Researcher: The target is small ribosomal subunit protein bS6 from Onion yellows phytoplasma: MKKYEIMYILRPNLDSKDVKKINDTLQNVFLQAPNQILEQNEIGLKDLAYLIDNHKKGYYNWLMVKADNDAVLEFNRIVKITEEIIRFIFIKDKE

The starting minibinder is: MIKELEKAINVLKKLRTLVENNELEGSEEFEDIISIIAYLARKDPVFMKAYYLVVQLKGAGKLTDKERKAAIKGIDNIIAELEKTLNILR

Predicted complex (target, then binder):
Amino acid sequence: MKKYEIMYILRPNLDSKDVKKINDTLQNVFLQAPNQILEQNEIGLKDLAYLIDNHKKGYYNWLMVKADNDAVLEFNRIVKITEEIIRFIFIKDKE
Amino acid sequence: MIKELEKAINVLKKLRTLVENNELEGSEEFEDIISIIAYLARKDPVFMKAYYLVVQLKGAGKLTDKERKAAIKGIDNIIAELEKTLNILR
Repeated sequence: MKKYEIMYILRPNLDSKDVKKINDTLQNVFLQAPNQILEQNEIGLKDLAYLIDNHKKGYYNWLMVKADNDAVLEFNRIVKITEEIIRFIFIKDKE
Repeated sequence: MIKELEKAINVLKKLRTLVENNELEGSEEFEDIISIIAYLARKDPVFMKAYYLVVQLKGAGKLTDKERKAAIKGIDNIIAELEKTLNILR
């Protein structure tokens, strides 16, 4: 079990139900014991420093989790098949 | 706060060089920069723009010339904001 900081960016033209569906799917990865969501923050629309697929904005989402290796692999799998996620990052927290 | 601002400015200058040279992909230095910026952004919102920028750069692959110039401008704008804050605190 290790502590991870996650940030992922969705494309901006999603309605609230689509955002909720994606966030629920990703968060559910960490709801099975012994995994745990420690914090979450739906940051929202922010300007991008440069265009991604002609979008000027991205919809930023942040998580802090405790996760085993299987949960990390499953999260990565889902992200790779989710077209709406245009960027993501996984940071192993040293604390 | 002065040490944190100095650290952020230092790593953003290193990031600027990596972007100029298209050296982000596979770079351990970039991964270290990401970790430092993420840590600082958890401590103070002044670092959040830098955090958004490094997340956008992660996974981008090779940047086009237009993207590289825009990223450098974004980095320079963030450095300028942080330097302004640092000068006020000194």

Modeller: Every structure and every effect on binding here is a computed prediction, not a measurement.

Researcher: Is the binder substitution V55R a gain or a loss for binding?

Modeller: A large predicted loss. V55, on helix 3, rests against the target's strand residues M7, I9 and I89. With arginine, no reliable binding pose emerges, probably because a long, charged side chain suits that hydrophobic patch poorly.

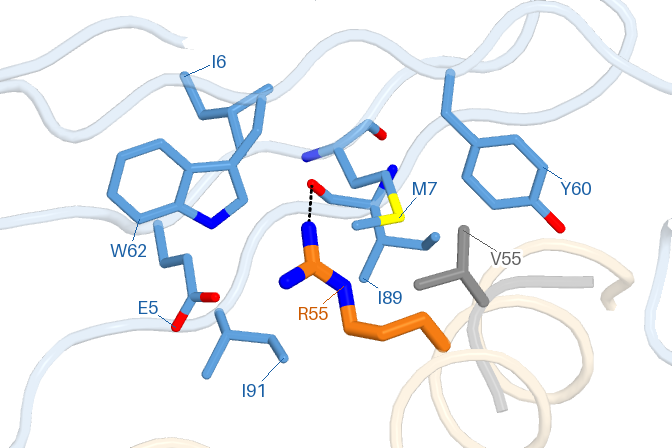
V55R, with the old side chain gray, the new one orange and target residues, including M7, Y60 and I89, blue. Only one of the repeated predictions is pictured each time, with dashes for its possible hydrogen bonds; the text goes by what most predictions agree on, which may be fewer bonds.

Researcher: Your verdict on V55M with A70M: tighter, looser or the same?

Modeller: Much looser, as modelled. V55 sits on the hydrophobic patch, while A70, on helix 4, grazes target A49 and Y50. The mutant cannot be placed with confidence. Either methionine could be too bulky.

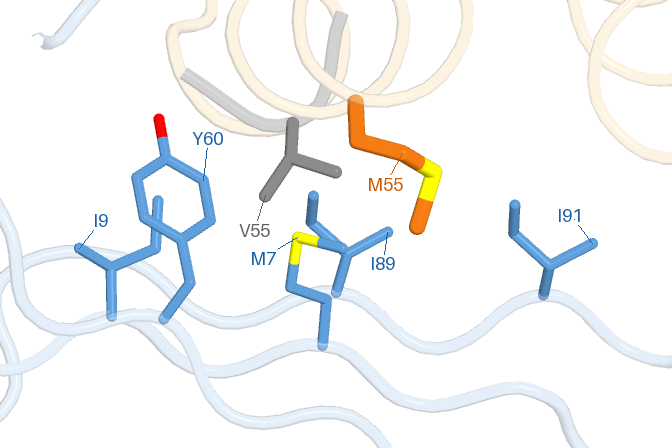
V55M beside target M7, I9, Y60 and I89.

Researcher: True or false: A70G strengthens binding.

Modeller: True, predicted binding improves, making this the best design so far. Without its methyl group, the residue brushes only target A49. Trimming it may help helix 4 settle against that target loop, though the contacts hardly explain the gain.

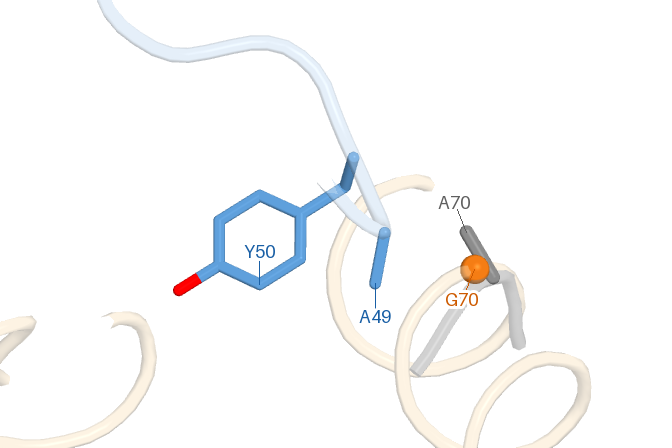
A70G beside target A49 and Y50.

Researcher: Building on A70G, are I34M and A60E a gain or a loss?

Modeller: A predicted wash, so neither is kept. I34 leans on target I91, which methionine only skims. In the binder's loop, E60 gives up alanine's faint contact with target Y50 and R87. These contacts seem to allow some change.

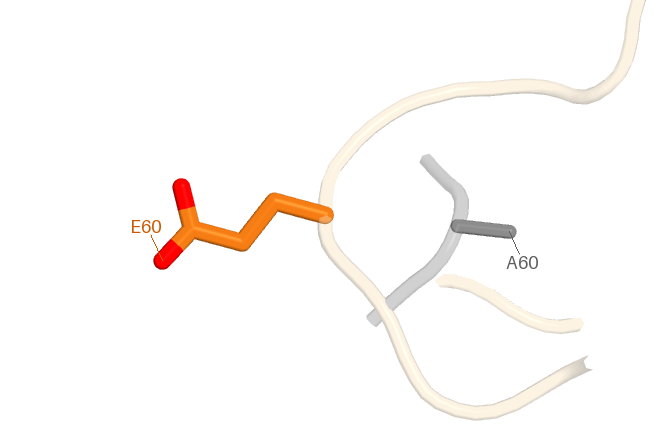
A60E, with the old binder laid onto the new pose and no target residue close enough to draw.

Researcher: Tighter, looser or the same with S35Q and E67L?

Modeller: Much looser, by prediction. S35 grazes target I91, whereas Q35 reaches target K94. L67 lies against target Y50, as glutamate does. Binder L53 and Q56 pick up target A49, but binder Y52 loses its backbone hydrogen bond to target Y60. That may reflect an unfavorable shift, which either substitution could cause.

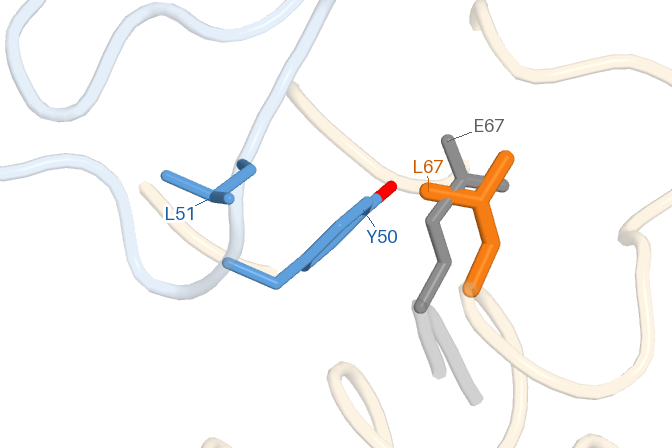
E67L beside target Y50 and L51.

Researcher: True or false: Y52L, Q56V, L57W and G70M together strengthen binding.

Modeller: False; computed binding is far weaker, with no dependable pose. Y52 normally lies against target M7, I43, K46 and Y60, and Q56 hydrogen bonds to the backbone of target A49 and Y50. L57 and G70 border that same loop. Valine's side chain cannot hydrogen bond and leucine lacks tyrosine's broad ring, but the added bulk at 57 and 70 could also be responsible.

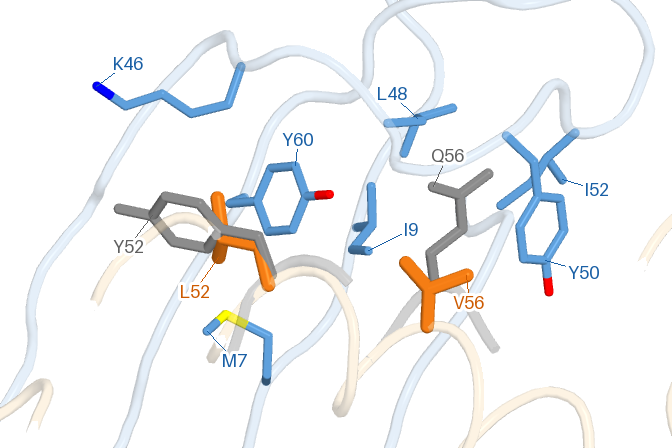
Q56V and Y52L among target M7, K46, L48, Y50 and Y60.

Researcher: Is the mutant with Y39K, R42K, Y52M and A60K a gain or a loss?

Modeller: A predicted loss. K39 and K60 replace residues with little or no target contact and land near target K94 and R87, respectively, where like charges may repel. K42 trades arginine's salt bridge with target D93 for one with E5. M52 keeps target K46 and Y60 but loses M7 and I43. The charge and packing effects cannot be separated.

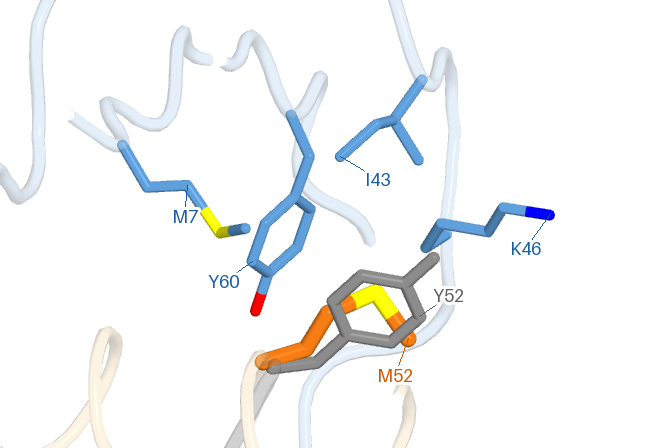
Y52M beside target M7, I43, K46 and Y60.

Researcher: Your verdict on R42H, Y51K, G59W and A60T?

Modeller: Much looser, as predicted. H42 loses arginine's contacts with target E5, M64 and D93. K51 replaces tyrosine's hydrogen bond to target E5 with a salt bridge and keeps M7, but leaves W62 and I91. W59 presses on target R87, which glycine only brushes, and T60 makes no lasting contact. Thinner coverage of the target's strands is a plausible cause.

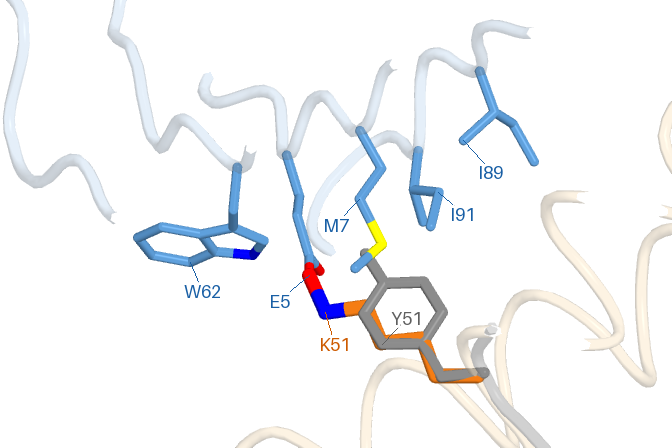
Y51K beside target E5, M7, W62 and I91.

Researcher: True or false: I34F, A38I, K58Y and G59Q strengthen binding.

Modeller: False; predicted binding is essentially unchanged, and none is kept. F34 touches target I89 as well as I91, I38 remains in light contact, Y58 rests on target I89 as lysine does, and Q59 leaves target R87. Binder R42 loses target M64 and binder Y51 loses target I91, perhaps offsetting any benefit.

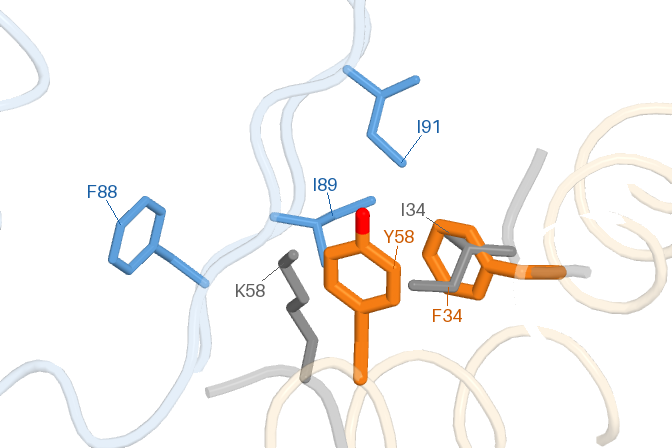
K58Y and I34F beside target F88, I89 and I91.

Researcher: Gain or loss for I34M with L57W?

Modeller: A large computed loss. M34 again only skims target I91. W57 meets target Y50 as leucine does, but binder Q56 loses its packing on Y50 and its hydrogen bond to that residue's backbone, bonding to target Y60 instead. Since I34M is tolerated alongside A60E, the suspect is tryptophan's bulk disturbing its neighbor.

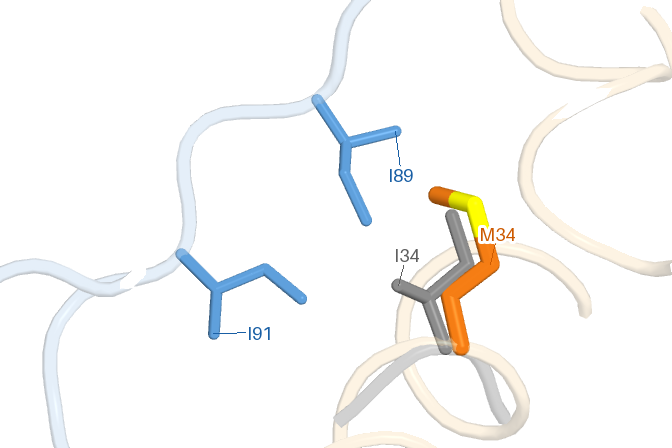
I34M beside target I89 and I91.

Researcher: Tighter, looser or the same with R42Y, Y51E, V55D and L57F?

Modeller: Expected to be much looser, with no trustworthy pose. The mutant removes the arginine that pairs with target D93 and the tyrosine that bonds to target E5, and enlarges the residue against target Y50. Placing acids near E5 and on the hydrophobic patch is probably costly, though no substitution is isolated.

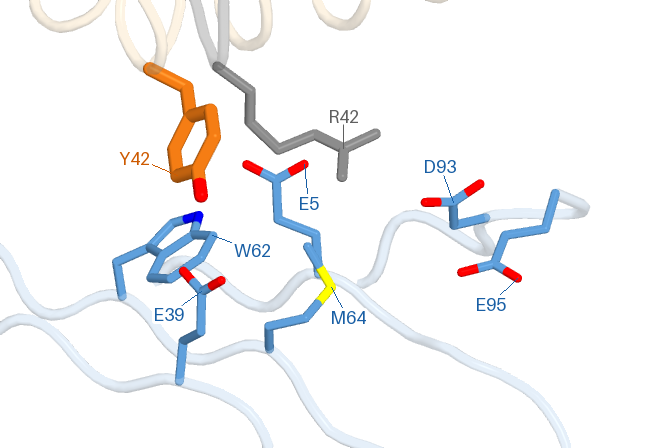
R42Y near target E5, W62, M64 and D93.

Researcher: True or false: V55I strengthens binding.

Modeller: False; modelled binding is far weaker. Valine nestles among target M7, I9, Y60 and I89, and with just one more carbon the binder finds no convincing placement. That suggests a strict size limit, even for a hydrophobic residue.

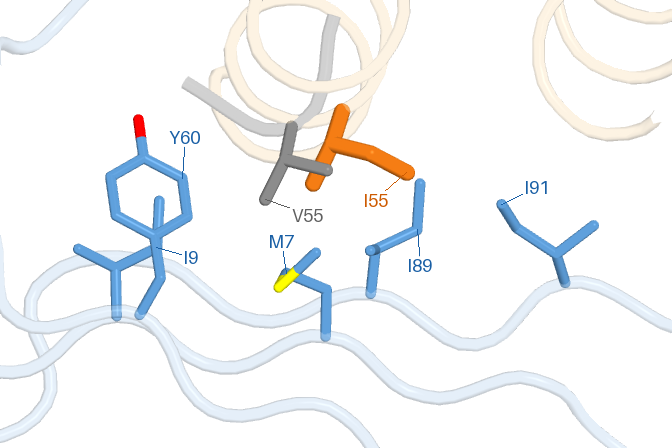
V55I among target M7, I9, Y60 and I89.

Researcher: Are Y39K, Y51K, Q56E and G70E a gain or a loss?

Modeller: Neither, by prediction, so A70G alone remains the best design so far. Position 39 stays off the target. K51 again pairs with target E5 while losing W62 and I91. E56 retains much of glutamine's network, exchanging the bond to target Y50's backbone for one to Y60. E70 reaches further than glycine, touching target Y50 and bonding to target L51's backbone. Gains may balance losses, so neither Y51 nor G70 appears indispensable.

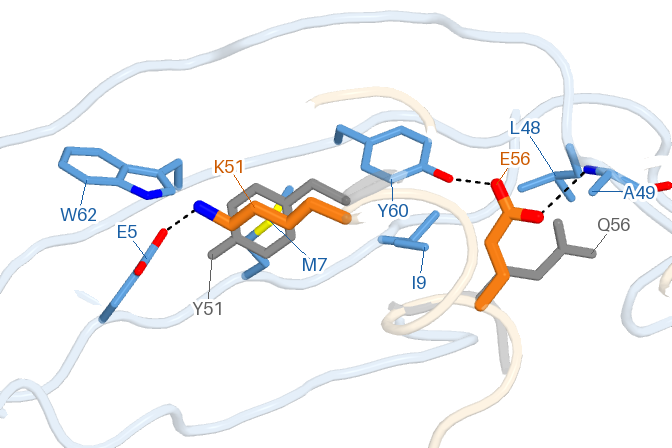
Q56E and Y51K among target E5, M7, L48, A49 and Y60.

Researcher: Your verdict on V55T with E67D?

Modeller: Tighter, as computed, and this becomes the best design so far. Threonine, close to valine in size and shape, keeps target M7, I9, Y60 and I89. The shorter D67 still lies against target Y50, and binder Y51 gains target I89. The contacts change too little to show which substitution helps.

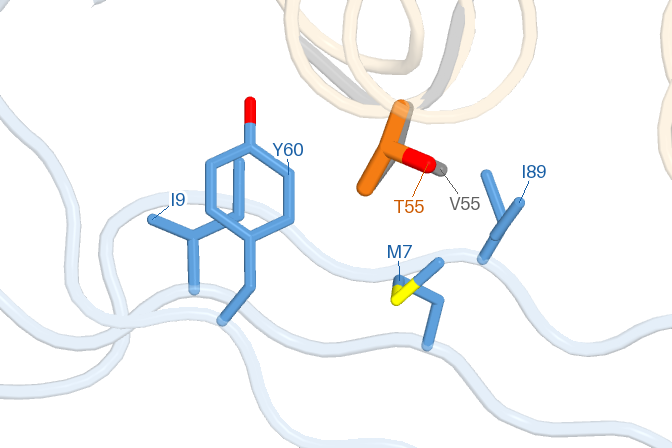
V55T among target M7, I9, Y60 and I89.

Researcher: True or false: adding A38Y to that design strengthens binding.

Modeller: False; predicted binding is far weaker. A38, on helix 2, lightly touches target E5 and I91, and tyrosine leaves the pose uncertain. Isoleucine is tolerated here in an earlier combination, so there may be some room, but too little for a long, rigid aromatic.

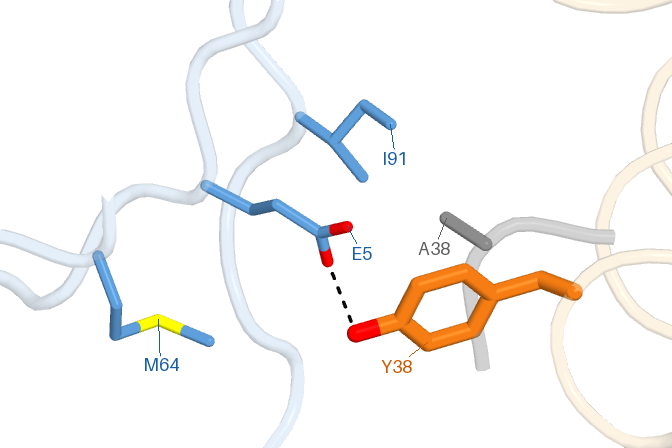
A38Y beside target E5, M64 and I91.

Researcher: Gain or loss for V11A, E28K, K58N and G74E?

Modeller: A predicted gain, and all are carried forward. N58 keeps lysine's contact with target I89 and adds a hydrogen bond to target F88's backbone, a natural partner for an amide. E74 reaches target A49, which G74 does not. Positions 11 and 28 stay off the target. The new contacts may explain the gain, but no substitution can take sole credit.

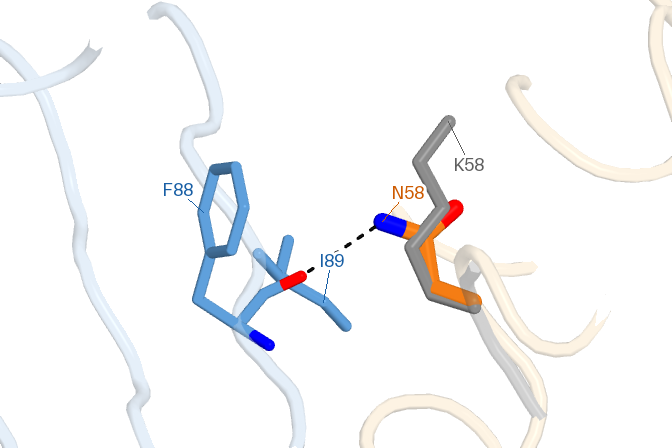
K58N beside target F88 and I89.

Researcher: From there, is T55K tighter, looser or the same?

Modeller: Much looser, as modelled, so threonine stays. It fits among target M7, I9, Y60 and I89, whereas lysine yields no credible pose, probably being too long as well as charged.

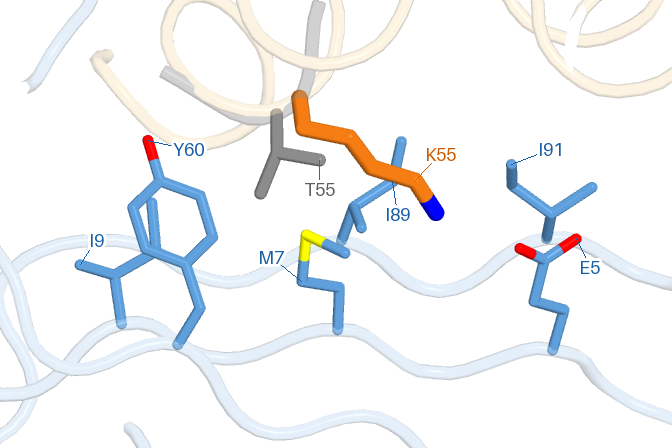
T55K among target M7, I9, Y60 and I89.

Researcher: Which design is best overall?

Modeller: The one carrying V11A, E28K, V55T, K58N, E67D, A70G and G74E. It is predicted to bind far better than the start, with a confidently modelled interface: MIKELEKAINALKKLRTLVENNELEGSKEFEDIISIIAYLARKDPVFMKAYYLVTQLNGAGKLTDKDRKGAIKEIDNIIAELEKTLNILR

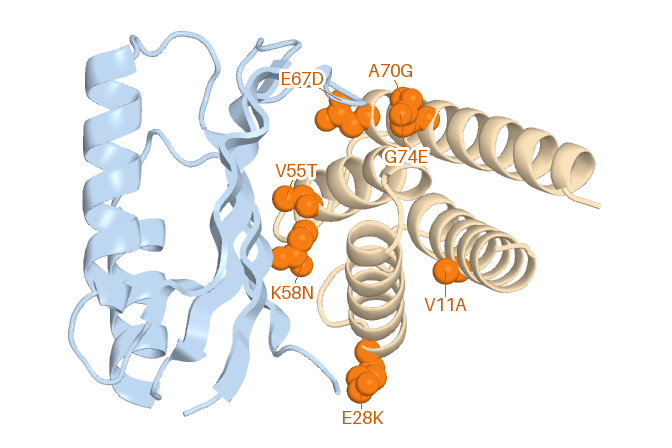
The final complex, with the target pale blue, the binder pale orange and side chains that differ from the start as orange spheres.

Researcher: What does this target want from a binder?

Modeller: The predictions favor an interface built around helix 3. Position 55 needs a small, branched residue, threonine or valine, against target M7, I9, Y60 and I89. Binder Y51 and Y52 spread aromatic rings over the strands, although lysine at 51 passes in one combination. Position 56 suits a hydrogen-bonding side chain such as glutamine for the backbone of target A49 and Y50, while binder L57, L63, D67 and A71 surround that tyrosine.

At the edges, the favored design has R42 pairing with target D93, I34 on target I89 and I91, N58 bonding to target F88's backbone, and E74 on target A49. Glycine at 70 is the only substitution shown to help on its own.

The predictions argue against anything larger or charged at 55, and against tyrosine at 38. Less certainly, because the evidence comes from combinations, they discourage aromatics at 57, methionine at 70, and positive charges close to target R87 and K94.